Mutations in a minibinder against ADP-ribosylation factor

The target is ADP-ribosylation factor from Euteleostomi, and the sequence shown may be one domain of it.

Target sequence: MGLTISSLFSRLFGKKQMRILMVGLDAAGKTTILYKLKLGEIVTTIPTIGFNVETVEYKNICFTVWDVGGQDKIRPLWRHYFQNTQGLIFVVDSNDRERIQEGADELQKMLQEDELQDAVLLLFANKQDLPNAMAISEMTDKLGLQSLRNRTWYVQATCATQGTGLYEGLDWLSNELSKR

Starting binder sequence: SEEALLKKMIFPTVMEIKEKGDPHSRRYLERLRRAKNFDEGEKALRIIKKSDVPRIREMARDVLRVIEKLR

Predicted starting complex, target first:
């Protein structure tokens, strides 16, 4: 079965604009996930601008992907990405213990943005296939997810290169967005 | 690269013009999207900041300020 916008999000077609923002530190796996969503579907895209920002549009669904680390001088412009965002996907390398706190800090900054208060949160704990990857419970603790209030969230273990877990996580997100 | 950074900086402005732009800002949308460096981006943004839409003016001014700081 193809992992396509139509197969995952058809229940949202015809509704208001559904903007989904997928973010995370560099090398967490975001581009691989976006690529798999493009397979088997003819989609309208805004031309890619390299490895920093990519967008896929199909009907009323708009996915935007970009890295959140390291660009402090343009951070004041990041809030403009948040406008009208319905879903926030945060992708984390579950095998990168050295950067997990950096990821947690960036996640907390994003969740404090006024424009993202209504967004549901899907956390992809990526690279779970690796033998030393952090357990989901450890990820949940280190990312501070249990302390979130008034926020719908879900953590999904994934291996983006194999496609494992992607359908399950995105199906959860689609179902949550369908209630709007 | 300067082009890659510029694209990241202008993306919200491009989307706002596409969705809610006035004729003026829509006319210059492609010029902004295709800018390859800060000089080209700045030229397009100076035209776009005259948009009738207050939010588009705000976004363009914000990007121009960041370009100035990065020079």
């Amino acid at each position: 079965m193809g992992l396509t916008i139509s197969s995952l999000f058809s229940r949202l077609f015809g509704k208001k604009q559904m903007r989904i923002l997928m973010v995370g530190l560099d090398a967490a796996g975001k581009t691989t996930i976006l690529y798999k969503l493009k397979l088997g579907e003819i989609v309208t895209t805004i031309p890619t601008i390299g490895f920093n920002v990519e967008t896929v549009e199909y009907k009323n669904i708009c996915f935007t992907v970009w890295d959140v680390g390291g660009q402090d001088k343009i951070r004041p412009l990041w809030r403009h990405y948040f406008q009208n965002t319905q879903g926030l996907i945060f992708v984390v390398d579950s095998n990168d213990r050295e950067r997990i706190q950096e990821g947690a800090d960036e996640l907390q900054k994003m969740l404090q943005e006024d424009e993202l208060q209504d967004a549901v949160l899907l956390l992809f704990a990526n690279k779970q296939d690796l033998p030393n990857a952090m357990a989901i419970s450890e990820m949940t603790d280190k990312l501070g997810l249990q302390s979130l209030r008034n926020r719908t969230w879900y953590v999904q273990a994934t291996c983006a290169t194999q496609g494992t877990g992607l359908y399950e996580g995105l199906d959860w997100l689609s179902n949550e967005l369908s209630k709007r | 690269s300067e082009e890659a950074l510029l694209k990241k900086m202008i993306f919200p402005t491009v989307m706002e013009i596409k969705e809610k732009g006035d004729p003026h800002s829509r006319r210059y949308l492609e010029r902004l999207r295709r800018a390859k460096n800060f000089d080209e981006g700045e030229k397009a943004l100076r035209i776009i900041k005259k948009s009738d839409v207050p939010r588009i003016r705000e976004m363009a001014r914000d990007v121009l300020r960041v370009i100035e700081k990065l020079r």

Structures and outcomes alike are computed rather than measured, so real binding could differ from what is described here.

Trial 1. The mutations are A to F at position 4 and M to Y at position 15, both in helix 1 of the starting design, which is the first running best. Carrying them, the complex with the target is predicted to be about as stable as the running best, which is kept. Binder F4 now rests on target N52, where A4 only grazed I49. Y15 keeps M15's contact with I46 and adds a hydrogen bond to E57. Elsewhere, binder F11 loses T64 and binder E19 loses its salt bridge with R19. The gains and losses may roughly cancel.

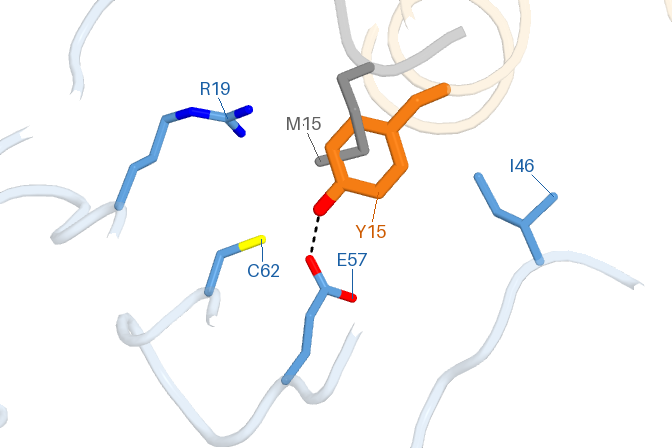
M to Y at position 15, with the old side chain in gray, the new one in orange and target residues R19, I46, E57 and C62 in blue. Dashes in these pictures mark polar contacts in a single prediction; the text follows the consensus of the predictions, so the two can differ.

Trial 2. K to R at position 7 (helix 1) and V to D at position 66 (helix 4), within the binding region of the binder, are predicted to disfavor binding to the target strongly. The running best stays. Before the change, K7 makes only marginal contact with target I49, while V66 lies against I74 and L77. The model does not place the new side chains reliably. A likely reason for the loss is that D66 puts a charge where an oily side chain met two oily residues, though the two mutations are not separated.

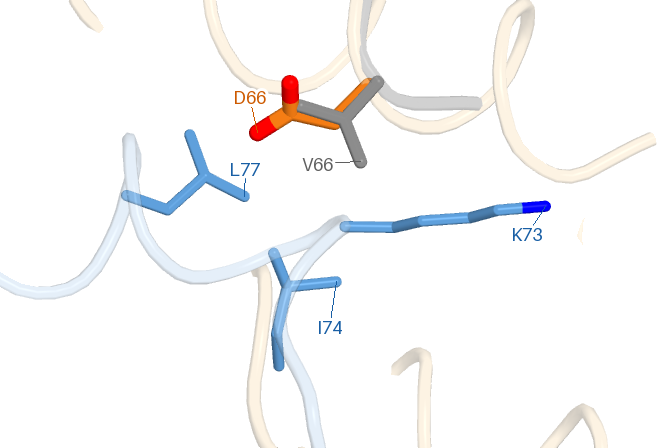
V to D at position 66, laid onto the earlier design's pose, near target residues K73, I74 and L77.

Trial 3. Flag on E to L at position 19 (helix 1) with D to H at position 62 (helix 4): possible affinity loss, and a large one by prediction. The running best is unchanged. E19 forms a salt bridge with target R19, and D62 hydrogen-bonds to target H80. Leucine has no charge to offer R19, which may explain part of the result. The variant's own contacts remain uncertain, as does the share of each mutation.

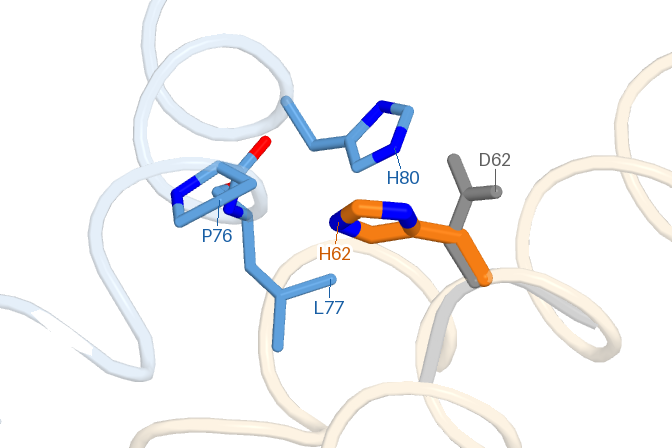
D to H at position 62, laid onto the earlier design's pose, near target residues P76, L77 and H80.

Trial 4. The variant with V to Y at position 63 and V to R at position 66, modelled in complex with the target, is seemingly a much weaker binder. It is not carried forward. Both valines sit in helix 4, V63 against target L77 and V66 against I74 and L77. Two larger, more polar side chains probably suit this oily patch poorly. No dependable pose shows where they go.

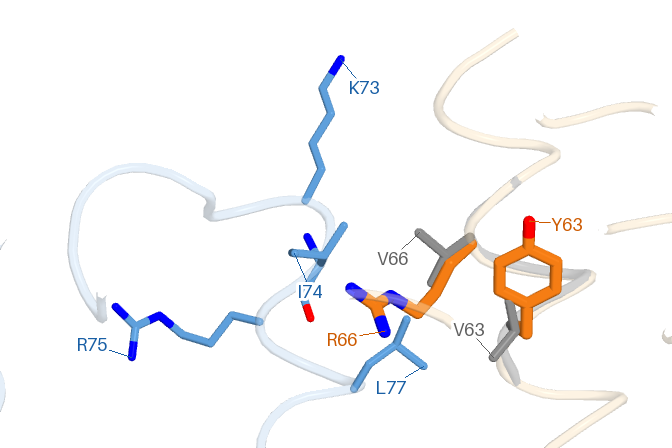
V to R at position 66 and V to Y at position 63, laid onto the earlier design's pose, near target residues K73, I74, R75 and L77.

Trial 5. It is K to E at position 8 with M to F at position 9, both in helix 1, that is being evaluated, and the resulting binder is predicted to be a much looser binder of the target than the running best, which stays. K8 touches target V53, W66 and I74, and its backbone hydrogen-bonds to Y81. M9 covers I74 and L77. Rigid, aromatic F9 may fit less well than flexible methionine, but the pose is unreliable and the charge reversal at position 8 could equally matter.

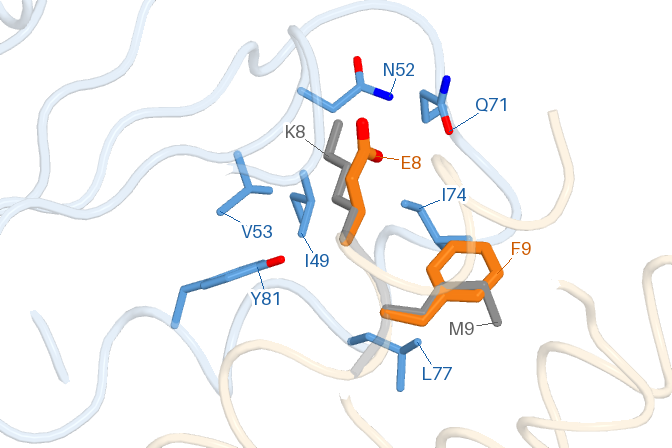
K to E at position 8 and M to F at position 9, laid onto the earlier design's pose, near target residues I49, N52, V53, Q71, I74, L77 and Y81.

Trial 6. The mutations are A to E at position 4, M to Y at position 9 and K to F at position 18, all in helix 1. Carrying them, the complex with the target is predicted to be less stable than the running best, which is retained. A4 and K18 have only slight contact, with target I49 and I46, whereas M9 covers I74 and L77. Tyrosine's polar hydroxyl may be unwelcome beside those oily residues. The new contacts cannot be read with confidence, nor can one mutation be blamed.

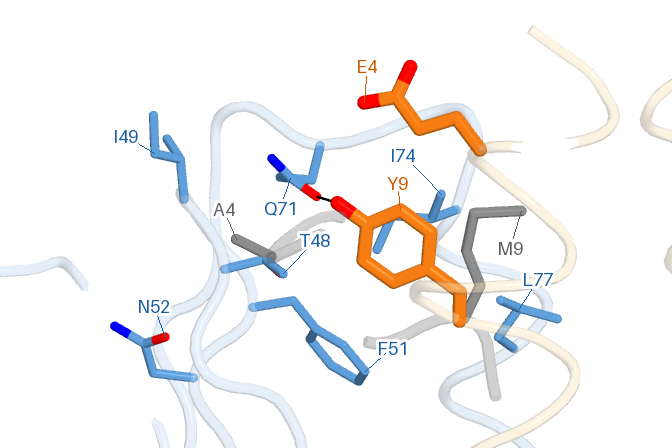
M to Y at position 9 and A to E at position 4, near target residues T48, I49, F51, N52, Q71, I74 and L77.

Trial 7. K to L at position 18 (helix 1) and D to E at position 62 (helix 4), within the binding region of the binder, are predicted to disfavor binding to the target strongly. The running best holds. K18 merely brushes target I46, while D62 hydrogen-bonds to H80. Glutamate keeps the negative charge but is longer, so the hydrogen bond may depend on aspartate's size. With no trustworthy pose, that remains a guess.

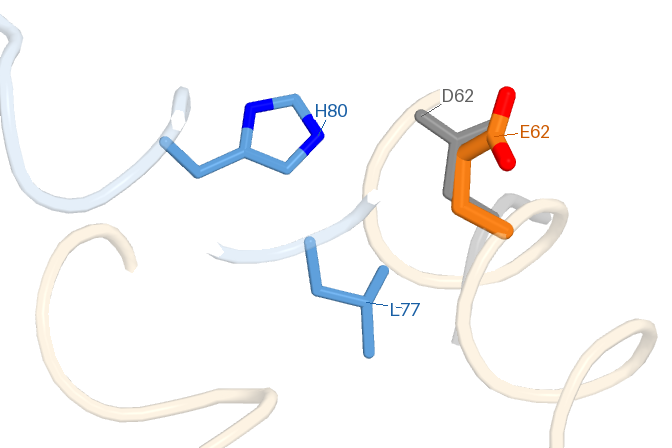
D to E at position 62, laid onto the earlier design's pose, near target residues L77 and H80.

Trial 8. Flag on F to L at position 11 (helix 1), R to M at position 33 (helix 2) and M to E at position 59 (helix 4): possible affinity loss, by prediction. The running best stays. F11 fills a pocket-like set of target contacts, I46, V53, T55, T64 and Y81. R33 lightly meets I46 and P47, and M59 rests on H80. Leucine is smaller than phenylalanine and lacks its ring, so it may fill this site less completely. The placement is unsure and the three effects are entangled.

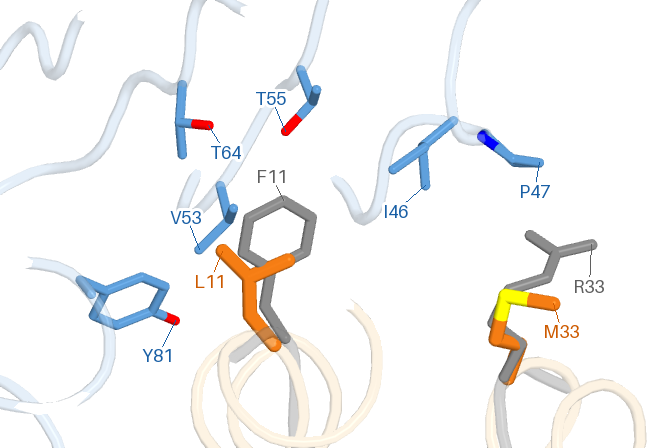
F to L at position 11 and R to M at position 33, laid onto the earlier design's pose, near target residues I46, P47, V53, T55, T64 and Y81.

Trial 9. The variant with K to E at position 8, V to F at position 14 (both helix 1) and R to K at position 55 (helix 4), modelled in complex with the target, is seemingly a much stronger binder. It becomes the running best. E8 hydrogen-bonds to target N52 and W66 and still touches I74, while its backbone now hydrogen-bonds to W78 instead of Y81. F14 reaches I46, where V14 had no steady contact. K55 hydrogen-bonds to Q83, which R55 only touched. F11 gives up I46. The added hydrogen bonds and aromatic contact may account for the gain together, as no mutation is isolated.

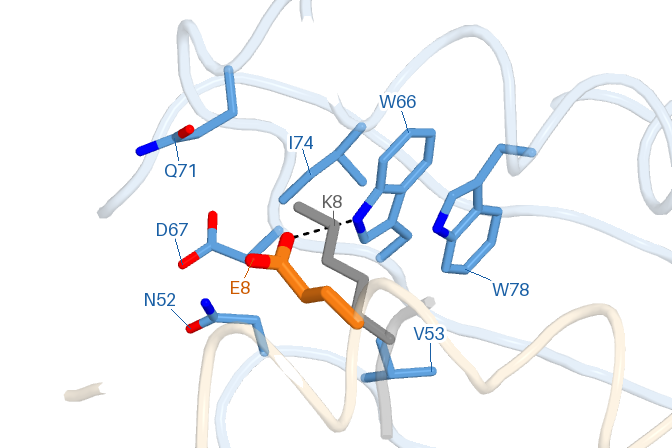
K to E at position 8, near target residues N52, V53, W66, D67, Q71, I74 and W78.

Trial 10. It is S to W at position 1, L to F at position 5 and P to I at position 12 that is being evaluated, and the resulting binder is predicted to be a much looser binder of the target than the running best, which stays. S1, in a loop, has no steady target contact. In helix 1, L5 lies against I74, and P12 against W78 and Y81. All three replacements are oily, so lost hydrophobicity does not explain the result, and the uncertain pose offers no clear cause.

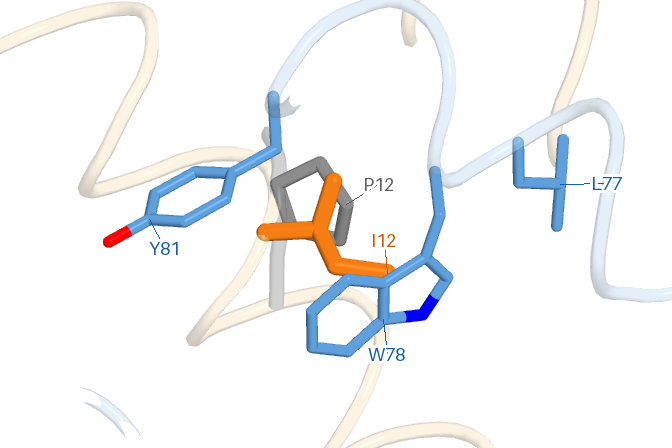
P to I at position 12, laid onto the earlier design's pose, near target residues L77, W78 and Y81.

Trial 11. The mutations are E to T at position 8 and P to W at position 12, in helix 1. Carrying them, the complex with the target is predicted to be much less stable than the running best, which is kept. E8 hydrogen-bonds to target N52 and W66, and P12 sits against W78 and Y81. Tryptophan is far bulkier than proline and may crowd those two aromatic residues. The loss of E8 may also count, and no reliable pose decides between them.

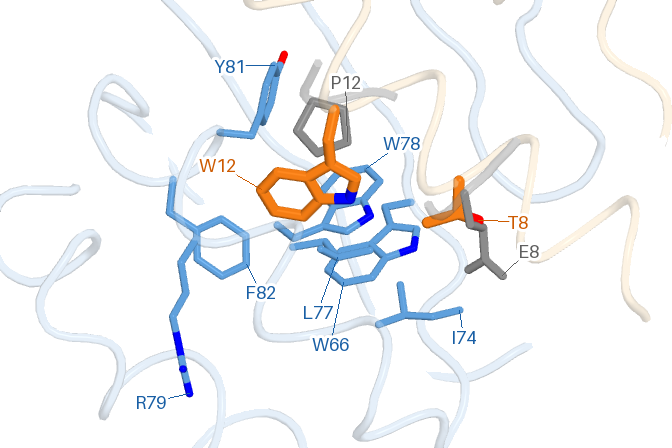
E to T at position 8 and P to W at position 12, laid onto the earlier design's pose, near target residues W66, I74, L77, W78, R79, Y81 and F82.

Trial 12. A to K at position 4 (helix 1) and K to E at position 69 (helix 4), within the binding region of the binder, are predicted to favor binding to the target. This variant becomes the running best. K4 rests on target N52, where A4 touched F51, and binder R33 now covers F51. K69 had no steady contact, but E69 forms a salt bridge with target K73. Replacing a like charge with an opposite one plausibly helps, though position 4 changes at the same time.

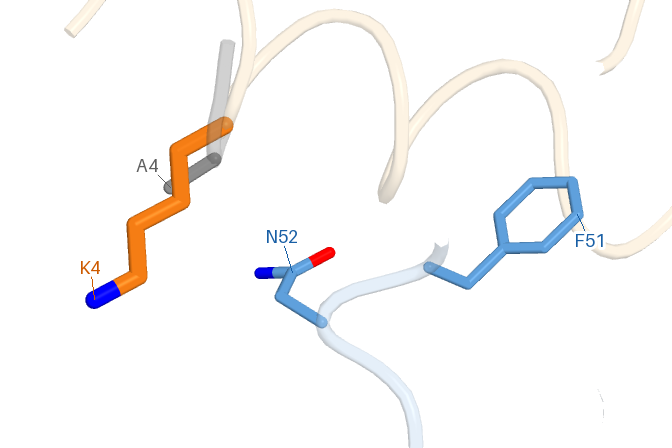
A to K at position 4, near target residues F51 and N52.

Trial 13. Flag on F to V at position 11 (helix 1), M to H at position 59 and D to N at position 62 (both helix 4): possible affinity loss, and a large one by prediction. The running best remains. F11 now spans target T48, F51, V53, T55, T64, W78 and Y81, while M59 and D62 both engage H80. Valine is much smaller than phenylalanine and probably leaves part of that surface uncovered. The contributions cannot be separated, and the new pose is doubtful.

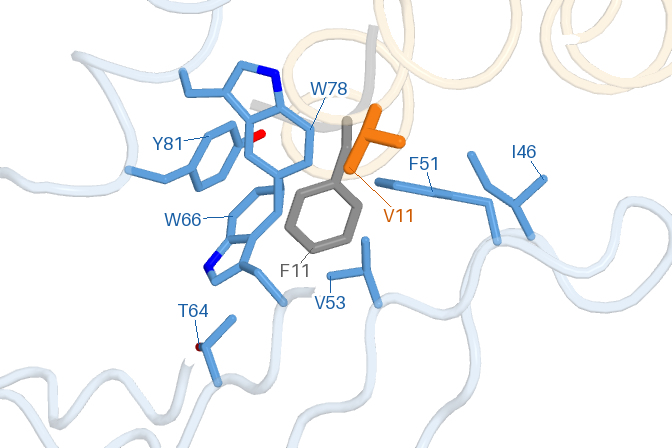
F to V at position 11, near target residues I46, F51, V53, T64, W66, W78 and Y81.

Trial 14. The variant with F to Q at position 14 (helix 1) and M to F at position 59 (helix 4), modelled in complex with the target, is seemingly a much weaker binder. It is set aside. F14 lies against target T48 and F51, and M59 against H80. Glutamine is polar and has no ring to set beside F51, a plausible reason for the loss. How the variant would sit is unclear.

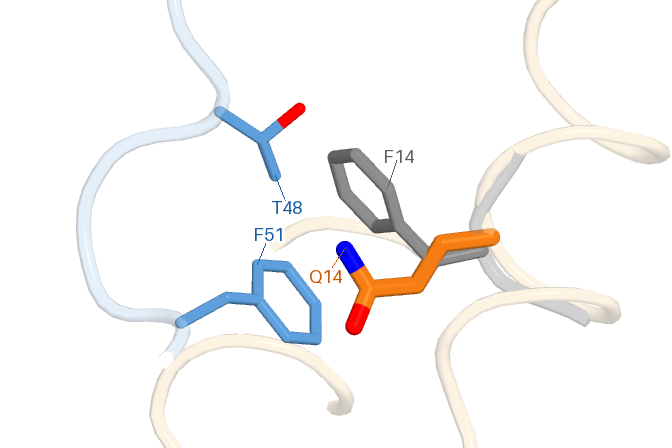
F to Q at position 14, laid onto the earlier design's pose, near target residues T48 and F51.

Trial 15. It is M to Y at position 9 with F to L at position 11, both in helix 1, that is being evaluated, and the resulting binder is predicted to be a much looser binder of the target than the running best, which stays. M9 covers target I74 and L77, and F11 has the same broad contacts as in trial 13. Leucine's smaller, ringless side chain may again cover less. Y9 could contribute too, and its contacts are not resolved.

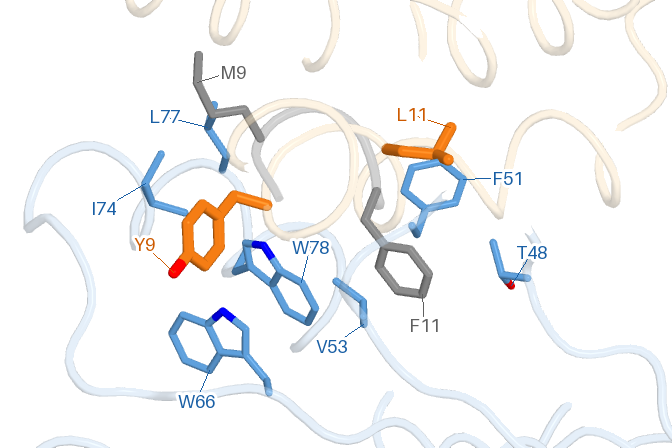
F to L at position 11 and M to Y at position 9, laid onto the earlier design's pose, near target residues T48, F51, V53, W66, I74, L77 and W78.

Trial 16. The mutations are K to E at position 4, E to P at position 16 and K to S at position 20, all in helix 1. Carrying them, the complex with the target is predicted to be much less stable than the running best, which is unchanged. K4 rests on target N52, E16 forms a salt bridge with R19, and K20 barely meets N84. Proline removes E16's charge and tends to disrupt a helix, so it is a likely contributor, but the three mutations are not separated.

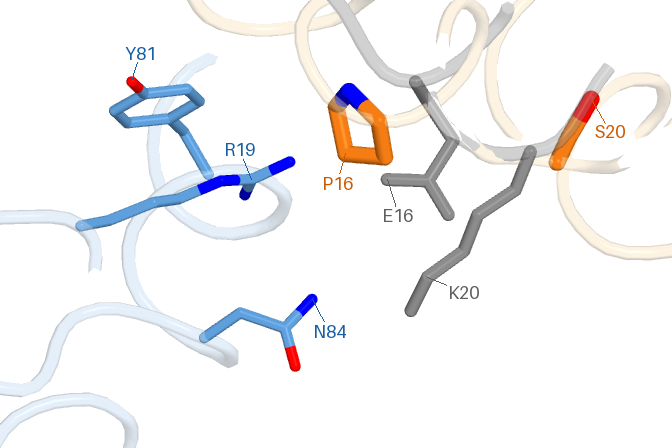
E to P at position 16 and K to S at position 20, laid onto the earlier design's pose, near target residues R19, Y81 and N84.

The overall best is the variant from trial 12, which is predicted to bind far better than the starting design.

Final binder sequence: SEEKLLKEMIFPTFMEIKEKGDPHSRRYLERLRRAKNFDEGEKALRIIKKSDVPKIREMARDVLRVIEELR

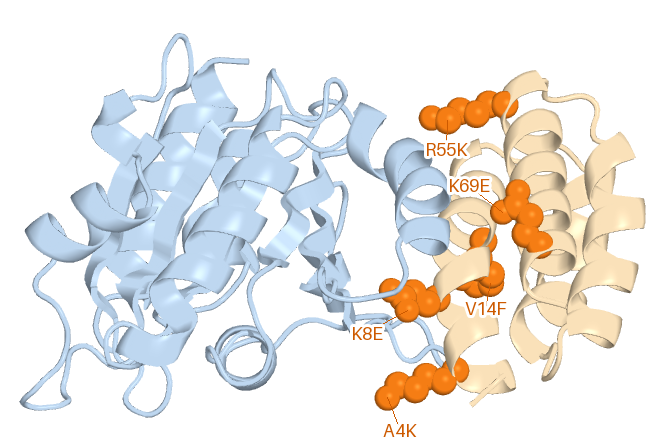
The whole final complex, with the target pale blue, the binder pale orange and the side chains that differ from the start shown as orange spheres.

What this target wants from a binder, as far as the predictions favor it, is an oily core on two helices with charged residues around it. In helix 1, F11 has the broadest contacts, and every variant with leucine or valine there fares worse. F14 adds aromatic contact with T48 and F51. L5, M9, V63 and V66 cover I74, L77 or both, and the predictions favor keeping them oily and close to their present size: aromatic residues at 9 and charged ones at 66 appear only in losing variants. P12 sits by W78 and Y81, and neither isoleucine nor tryptophan replaces it successfully.

Around this core, the predictions favor acids at 16 and 19 facing R19, at 62 facing H80 and at 69 facing K73. Histidine, glutamate and asparagine at 62 all occur in losing variants. E8 belongs to a winning set but also to a losing one beside F9, so its benefit seems to depend on its neighbors. Lysine at 4 appears in a winning pair, whereas glutamate there appears only in losing sets. Position 15 seems more tolerant, since tyrosine comes through without a predicted loss. What to avoid is charge in the oily patch, shrinking F11 and giving up the acids that meet basic residues. Because every trial combines mutations, each of these lessons remains an inference about single positions.